# Designing a minibinder against a Kineosporia recombinase

An exposed β-strand offers a binder backbone hydrogen bonds, but almost any other strand could supply those. The chemical problem is to fit the side chains around it, where greasy patches lie close to charged groups. Our target is a recombinase family protein, possibly a single domain, from an unclassified Kineosporia.

Target sequence: MPTRQVFGYVNLPSQRTDVERDVATARREIATYAESEGYDLAGVFTDIDPTSQRGLDALKGAVRNGDVAAVIVPDMEQLTHLPCLLGADLPTAGRYVGAPVLPVHDS

Starting minibinder, 74 residues: SSKRISLTIYWTDKNGRRSAMEKNFRATPDTQTVDVDGITIIVDADGLRVTLPEDPDETISYSYTITDADDDDD

Predicted complex (target, then binder):
Amino acid sequence: MPTRQVFGYVNLPSQRTDVERDVATARREIATYAESEGYDLAGVFTDIDPTSQRGLDALKGAVRNGDVAAVIVPDMEQLTHLPCLLGADLPTAGRYVGAPVLPVHDS
Amino acid sequence: SSKRISLTIYWTDKNGRRSAMEKNFRATPDTQTVDVDGITIIVDADGLRVTLPEDPDETISYSYTITDADDDDD
Repeated sequence: MPTRQVFGYVNLPSQRTDVERDVATARREIATYAESEGYDLAGVFTDIDPTSQRGLDALKGAVRNGDVAAVIVPDMEQLTHLPCLLGADLPTAGRYVGAPVLPVHDS
Repeated sequence: SSKRISLTIYWTDKNGRRSAMEKNFRATPDTQTVDVDGITIIVDADGLRVTLPEDPDETISYSYTITDADDDDD
């Protein structure tokens, strides 16, 4: 069964007080999902502070330059609260990042 | 035998806002080149090299680890 390369993305809400634990949990959820589905998780991009989109911009660049099957997020709210993707559905988010978006959890 | 390389890149802007990227590579005899947002990462059998963009408005740093993917034959 061939392994397919994917990336993860995490952007936590501004009002969290234990960001390090929440980021580690999100990264673990992404890794577990990727392993269970047979993906090769090549990296995880994280916006640590709530107003940063630097990680998302880096993700888009990596997807453009790579052979990437999908981008895994903990849930769609990781993306849809951002100004560039406010209220976006899965196809729209996928077009923006350059690859299909797979949420681990339903919203 | 292949080696696994885990690279983490950190960005901090002039306002102190932070982001990070973790990328995983498997070192091979072939040279791999990856460009991420102006950062050039070159990976080969011996390790990796990172070339950072010239951007005085951001602090960019990185760290990496290399681990053997095979069982220890030694």

All structures and binding outcomes here come from computation, and nothing has been measured.

The binder's second strand pairs with the target from A42 to D49, while other binder residues reach the helix carrying target R54 and A58. A script picks the mutations, which are always in the binder. Each mutant is built on, and compared with, the best design so far, called the template.

## R18H+E22K+N24D

Problem: Binder R18, E22 and N24 form backbone hydrogen bonds with target I48 and D49, V44, and A42, respectively. R18 also lies against I48 and salt-bridges D49. What does R18H+E22K+N24D do?

Solution: Predicted affinity is much lower, and the model cannot place the binder reliably. Altering three charges along the pairing strand may be responsible, but their effects cannot be separated.

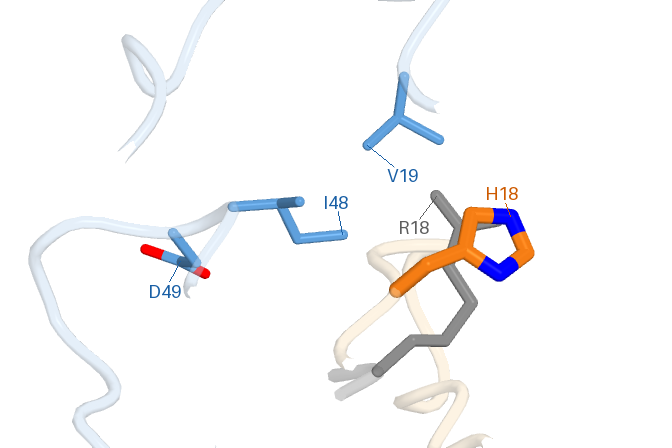
R18H near target V19, I48 and D49, with the old side chain gray, the new one orange and target residues blue. Here and below, any dashes link polar atoms that lie close in one sampled model; the text counts only contacts that most of the models share.

## R18H

Problem: What if R18H comes alone, replacing the arginine that touches target I48 and D49?

Solution: This mutant is predicted to bind worse, with no dependable pose. Histidine may cover I48 less well. The drop is smaller than before, suggesting that E22K, N24D or both added harm.

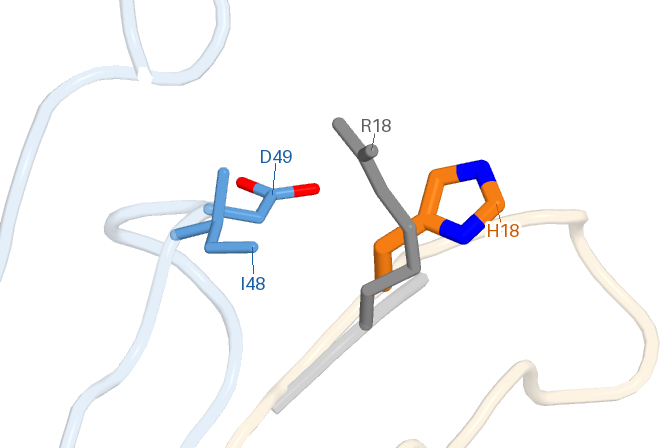
R18H beside target I48 and D49.

## R18N

Problem: Can the neutral amide of R18N take over arginine's contacts with target I48 and D49?

Solution: The mutation is expected to hurt, and the binder's position is uncertain. Like histidine, asparagine is shorter than arginine and polar, so it probably offers I48 too little nonpolar surface.

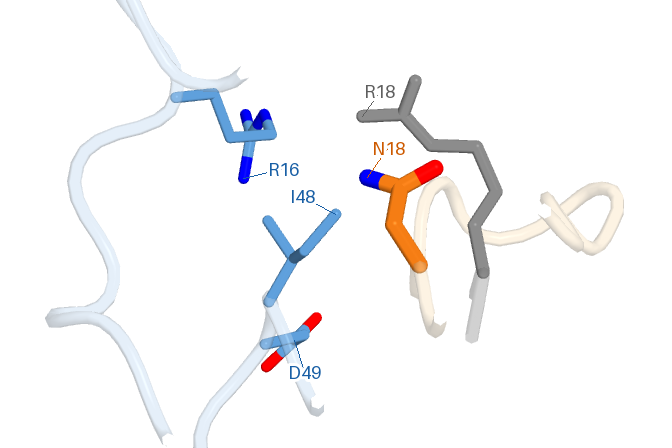
R18N with target R16, I48 and D49.

## S19Y

Problem: Binder S19 hydrogen-bonds to target D47 and S52 and nestles against R54. How does S19Y, with its hydroxyl on a ring, compare?

Solution: S19Y is predicted to impair binding, and no convincing complex emerges. The likely reason is space: serine holds its hydroxyl near the backbone, whereas tyrosine would overshoot those partners.

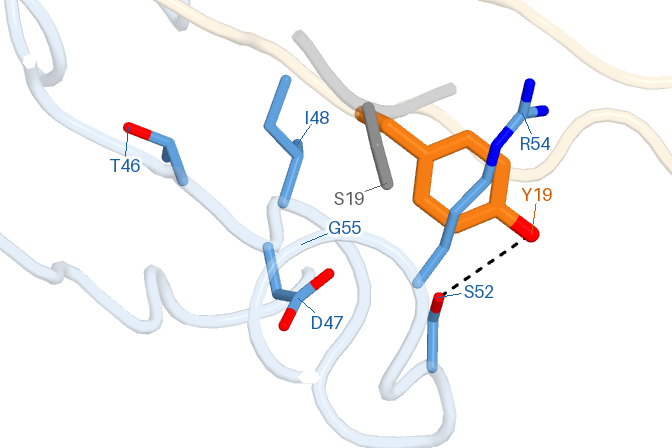
S19Y among target D47, S52 and R54.

## S19N+K23Y+E58Y

Problem: Binder S19 bonds to target D47 and S52, K23 grazes target F7, A42 and G43, and E58 salt-bridges target R54. How does S19N+K23Y+E58Y fare?

Solution: It is predicted to bind far worse, without a settled pose. Crowding at position 19 would fit the S19Y result, though either tyrosine could contribute.

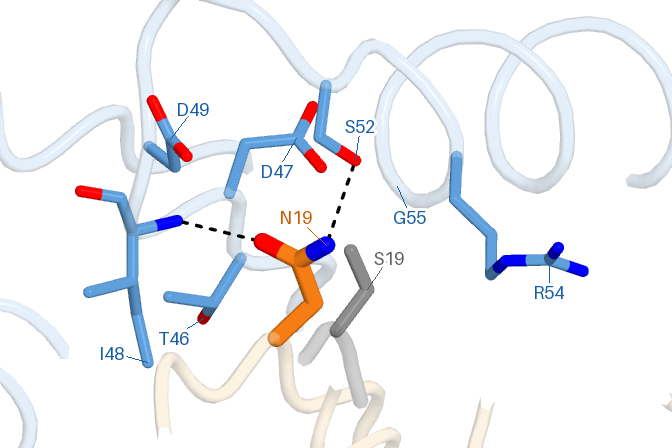
S19N among target D47, S52 and R54.

## N24K

Problem: At one end of the paired strand, binder N24 makes a backbone hydrogen bond with target A42. What does a positive charge, N24K, do here?

Solution: Predicted affinity is higher, and N24K enters the template. The lysine only brushes A42, so its contacts do not explain the gain.

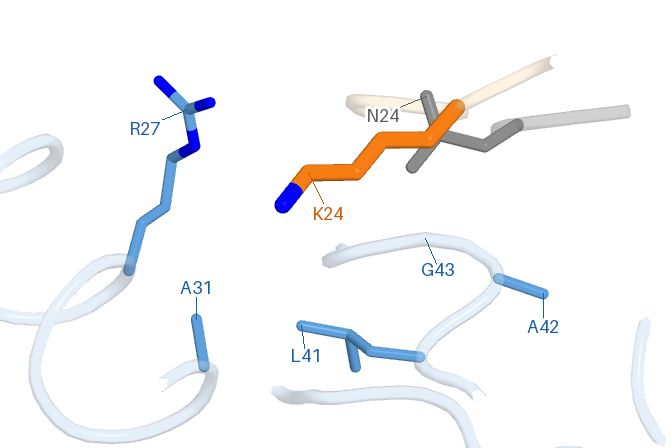
N24K near target L41, A42 and G43.

## M21D+K23E+K24R

Problem: Binder M21 rests on target F45, K23 skims target F7, A42 and G43, and K24 brushes A42. What follows from M21D+K23E+K24R?

Solution: The combination is expected to hurt badly, and the model finds no clear docking. Two carboxylates facing a phenylalanine patch would be costly to strip of water, a plausible cause, though neither is tested alone.

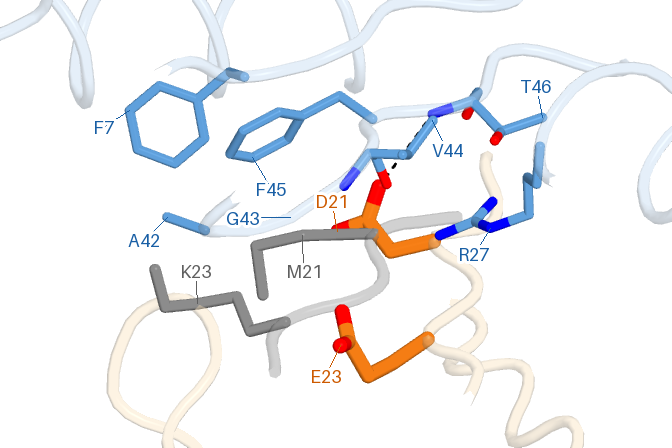
M21D and K23E near target F7 and F45.

## W11M+R17N+E58G

Problem: Binder W11 leans on target R54, E58 salt-bridges it, and R17 touches target D49 and S52. How does the interface respond to W11M+R17N+E58G?

Solution: Predicted affinity is lower. Binder M11 still meets R54, and N17 hydrogen-bonds to target T51, but G58 has no lasting contact. Binder I60 reaches R54 and R4 pairs with target D40, while R18 loses its backbone bond to D49. Thinner coverage of R54 may explain the decline.

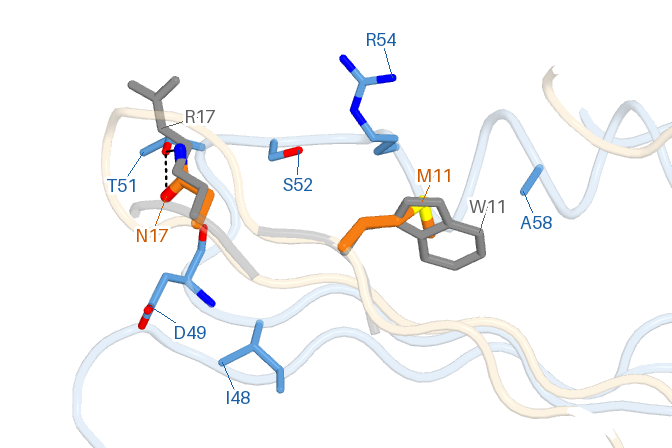
R17N and W11M with target T51, S52 and R54.

## R18D+E22D+D37L

Problem: Binder R18 lies on target I48, E22 now salt-bridges target R27, and D37 pairs with target R54 while touching A58. What is the effect of R18D+E22D+D37L?

Solution: Predicted affinity falls steeply, and no pose can be trusted. D18 is another short polar residue beside I48, and D22 may not reach R27. The leucine's own effect cannot be read from this mutant.

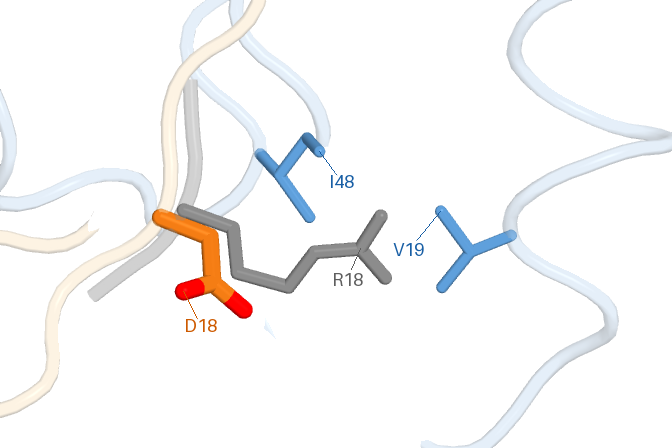
R18D near target V19 and I48.

## W11E+E22Q+K23R

Problem: Binder W11 covers target R54, E22 pairs with target R27, and K23 lightly touches the area around target F7. Where does W11E+E22Q+K23R lead?

Solution: This mutant is predicted to bind much worse, its placement unresolved. Glutamine cannot form the R27 salt bridge, and glutamate lacks tryptophan's broad surface; either loss could matter.

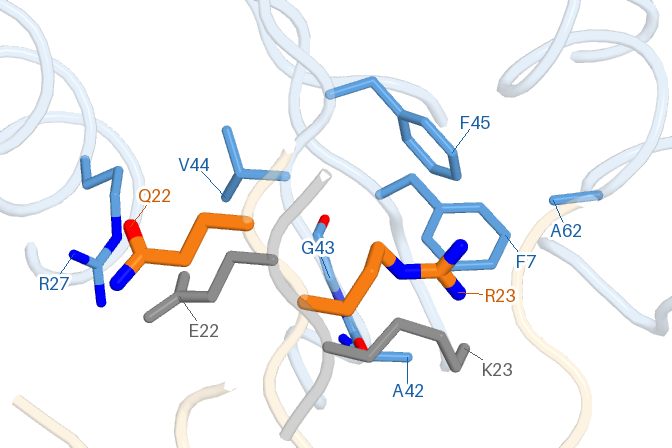
E22Q and K23R near target F7, R27 and V44, with the mutant laid onto the template's pose.

## A20Y

Problem: Binder A20 contributes only backbone hydrogen bonding, to target T46. What happens when A20Y adds a large side chain?

Solution: A20Y is expected to hurt. The tyrosine hydrogen-bonds to target R27 and lies across T46 and I48, yet binder R18 loses its backbone bond to target D49. The ring may disturb the pairing, though that is uncertain. Extra contacts need not raise predicted affinity.

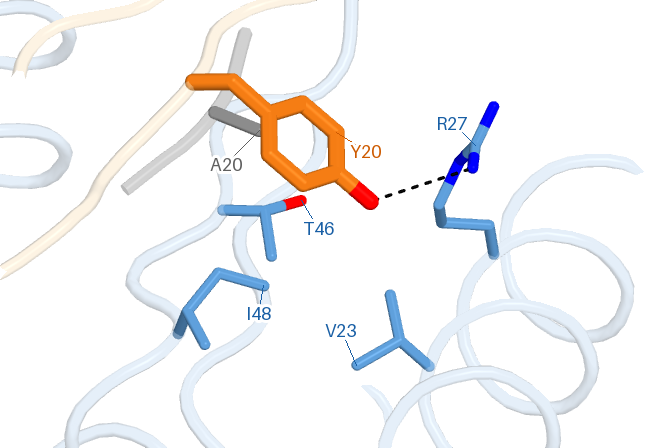
A20Y with target R27, T46 and I48.

## W11Q+R17V+M21T

Problem: Binder W11 contacts target R54, R17 contacts target D49 and S52, and M21 contacts target F45. How do the smaller residues of W11Q+R17V+M21T perform?

Solution: They are predicted to impair binding severely, leaving no reliable complex. Lost nonpolar surface over R54 and F45 is a reasonable suspect, but no single mutation can be blamed.

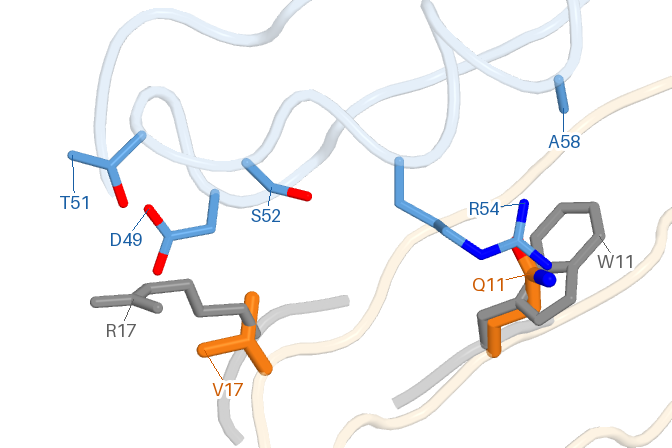
R17V and W11Q near target D49, S52 and R54, with the mutant superposed on the template's pose.

## A20T+V36I+D37L

Problem: Binder A20 pairs with target T46, V36 has no persistent contact, and D37 salt-bridges target R54 beside A58. What comes of A20T+V36I+D37L?

Solution: The mutant is predicted to bind better and becomes the template. Binder T20 keeps the backbone pairing, I36 reaches target A58 and A62, and L37 rests on target D57 and A58. Binder K23 also settles against target F7, and D35 gains a hydrogen bond to target N65.

Nonpolar cover for the helix's alanines plausibly outweighs the lost salt bridge, although the three mutations share the credit. The R18 backbone bond to target D49 disappears here too, so it seems dispensable.

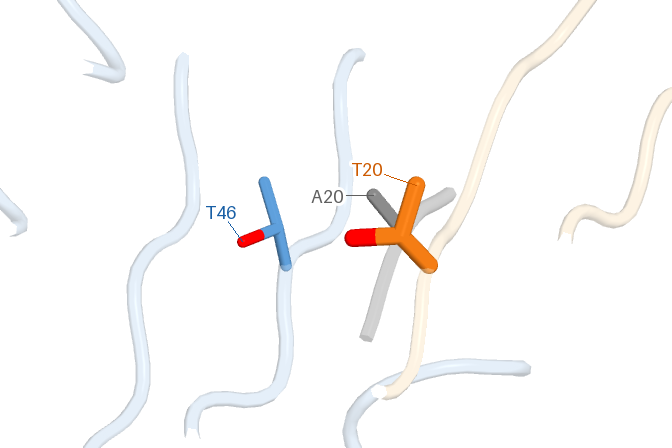
A20T beside target T46.

## W11F+R17N+L37E

Problem: Binder W11 lies on target R54, R17 now bonds to target D49 and T51, and L37 touches target D57 and A58. Does W11F+R17N+L37E shift the balance?

Solution: Predicted affinity is about the same, so the template stays. Binder F11 keeps the R54 contact, N17 touches D49, and E37 retains leucine's partners despite nearing the like-charged D57. New bonds from binder R4 to target D40 and binder T20 to target T46 may offset that repulsion.

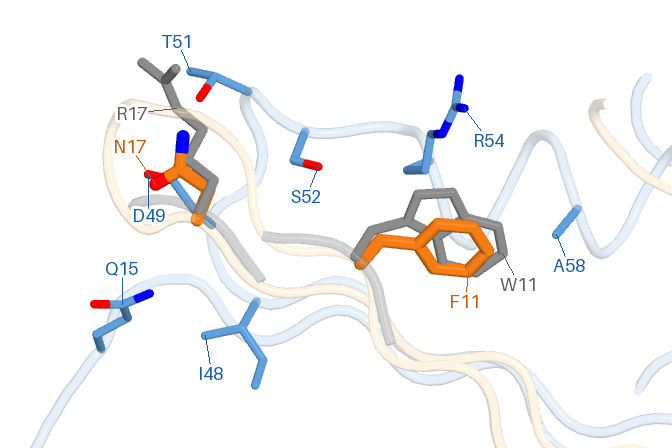
R17N and W11F with target D49, T51 and R54.

## R17N+K23M+V34Y

Problem: Binder R17 bonds to target D49 and T51, K23 sits against target F7, and V34 touches target N65. What does R17N+K23M+V34Y bring?

Solution: It is predicted to improve binding, and all three mutations are carried forward. Binder N17 keeps a T51 hydrogen bond, M23 spans target F7 and F45, and Y34 hardly meets N65. Flexible, uncharged methionine against two aromatic rings is the most appealing explanation, though it is not isolated.

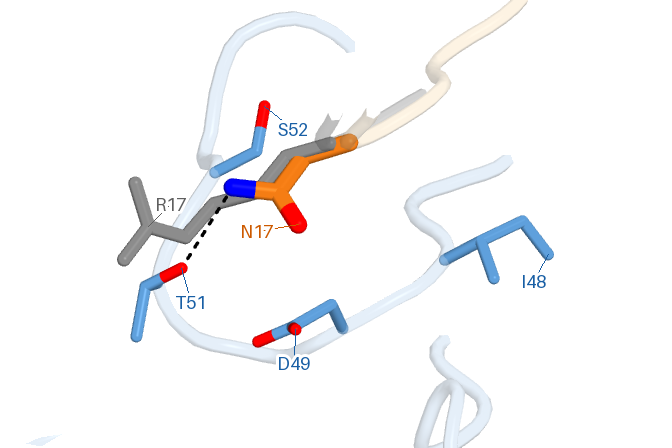
R17N near target D49, T51 and S52.

## T20H+M23L+Y34H

Problem: Binder T20 bonds to target T46 through backbone and side chain, M23 covers target F7 and F45, and Y34 grazes target N65. What about T20H+M23L+Y34H?

Solution: Predicted affinity is lower. Binder H20 loses the side-chain bond, L23 reaches only F45, and H34 makes no stable contact. Binder R18 also loses a salt bridge to target E20. Leucine may be too short to span both rings, and histidine, like tyrosine, may be too bulky at position 20.

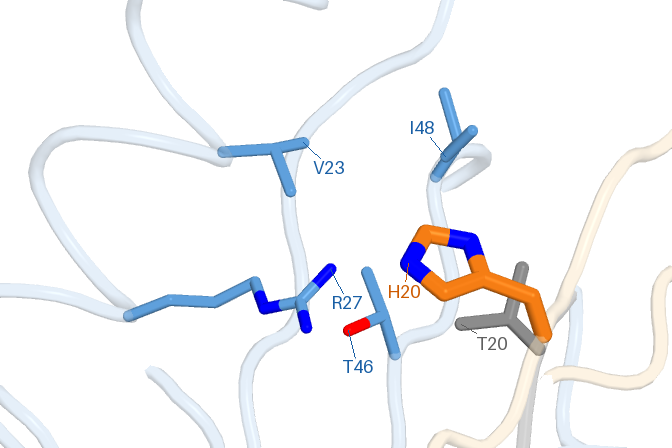
T20H among target R27, T46 and I48.

## R18K+M21N+E58R

Problem: Binder R18 touches target I48 and salt-bridges E20, M21 contacts target F45 and A58, and E58 pairs with target R54. How does R18K+M21N+E58R compare?

Solution: It is expected to hurt greatly, and the pose becomes uncertain. Binder N21 would put an amide on a greasy patch, while R58 would confront target R54 with another positive charge. Either could outweigh the conservative lysine swap.

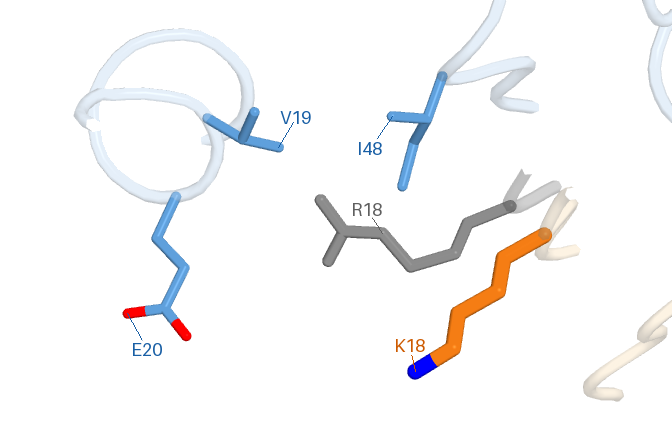
R18K near target V19, E20 and I48.

## R18F+D55E+E58V

Problem: Binder R18 contacts target E20 and I48, while binder D55 and E58 both salt-bridge target R54. What results from R18F+D55E+E58V?

Solution: Predicted binding is essentially unchanged, and the template is kept. Binder F18 preserves the backbone bond and packing with I48, V58 touches R54, and E55 has no regular partner. Three salt bridges vanish at little net cost, suggesting that nonpolar contact can stand in for charge here.

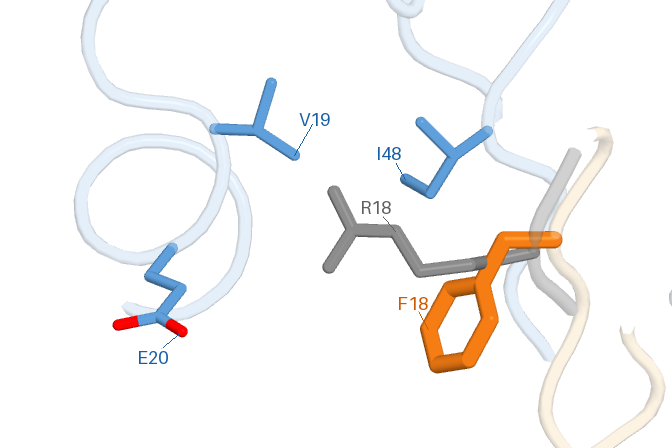
R18F with target V19, E20 and I48.

## N17I+T33D+L37D

Problem: Binder N17 hydrogen-bonds to target T51, T33 skims target N65, and L37 lies on target D57 and A58. What does N17I+T33D+L37D do?

Solution: The mutant is predicted to bind worse. Binder I17 touches target D49 without the T51 bond, and D33 still only skims N65. Binder D37 regains the R54 salt bridge but sits near negative D57 and no longer covers A58. Since glutamate kept that contact in a tolerated mutant, lost packing may matter more than charge.

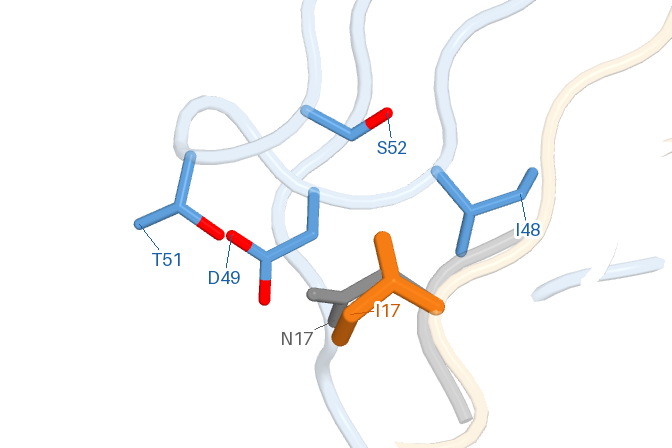
N17I near target D49, T51 and S52.

## What this target wants

The best design carries R17N+A20T+K23M+N24K+V34Y+V36I+D37L. It is predicted to bind far better than the start, with a confidently modelled interface.

Final sequence: SSKRISLTIYWTDKNGNRSTMEMKFRATPDTQTYDILGITIIVDADGLRVTLPEDPDETISYSYTITDADDDDD

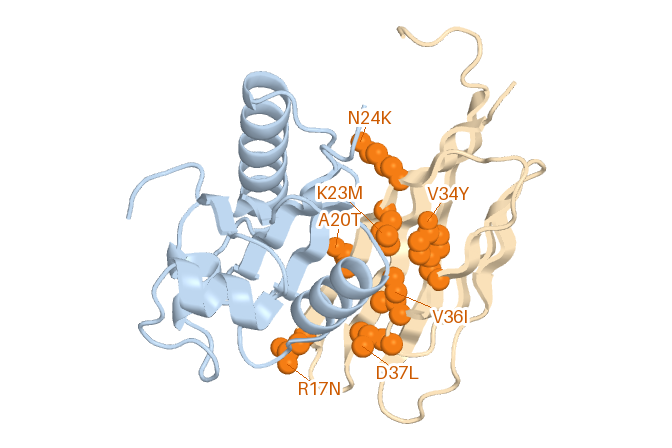
The final complex, with the target pale blue, the binder pale orange and side chains that differ from the start as orange spheres.

The predictions favor a binder strand, positions 18 to 24, paired with target A42 to I48. Along it, they favor arginine or possibly phenylalanine at 18 to cover target I48, serine at 19 for target D47 and S52, and compact threonine at 20 for target T46. The best design also has glutamate at 22 facing target R27, lysine at 24 and a hydrogen-bonding residue at 17 for target T51.

Nonpolar contact appears to carry much of the rest: methionines at binder 21 and 23 on target F45 and F7, isoleucine and leucine at 36 and 37 on the helix around target A58, and an aromatic ring at 11 against target R54. Several of these preferences rest on combined mutations.

The predictions argue against short polar residues at binder 18, bulk at 19 or 20, and polar replacements at 21. They also suggest caution about removing the negative charge at 22 or placing a positive one beside target R54.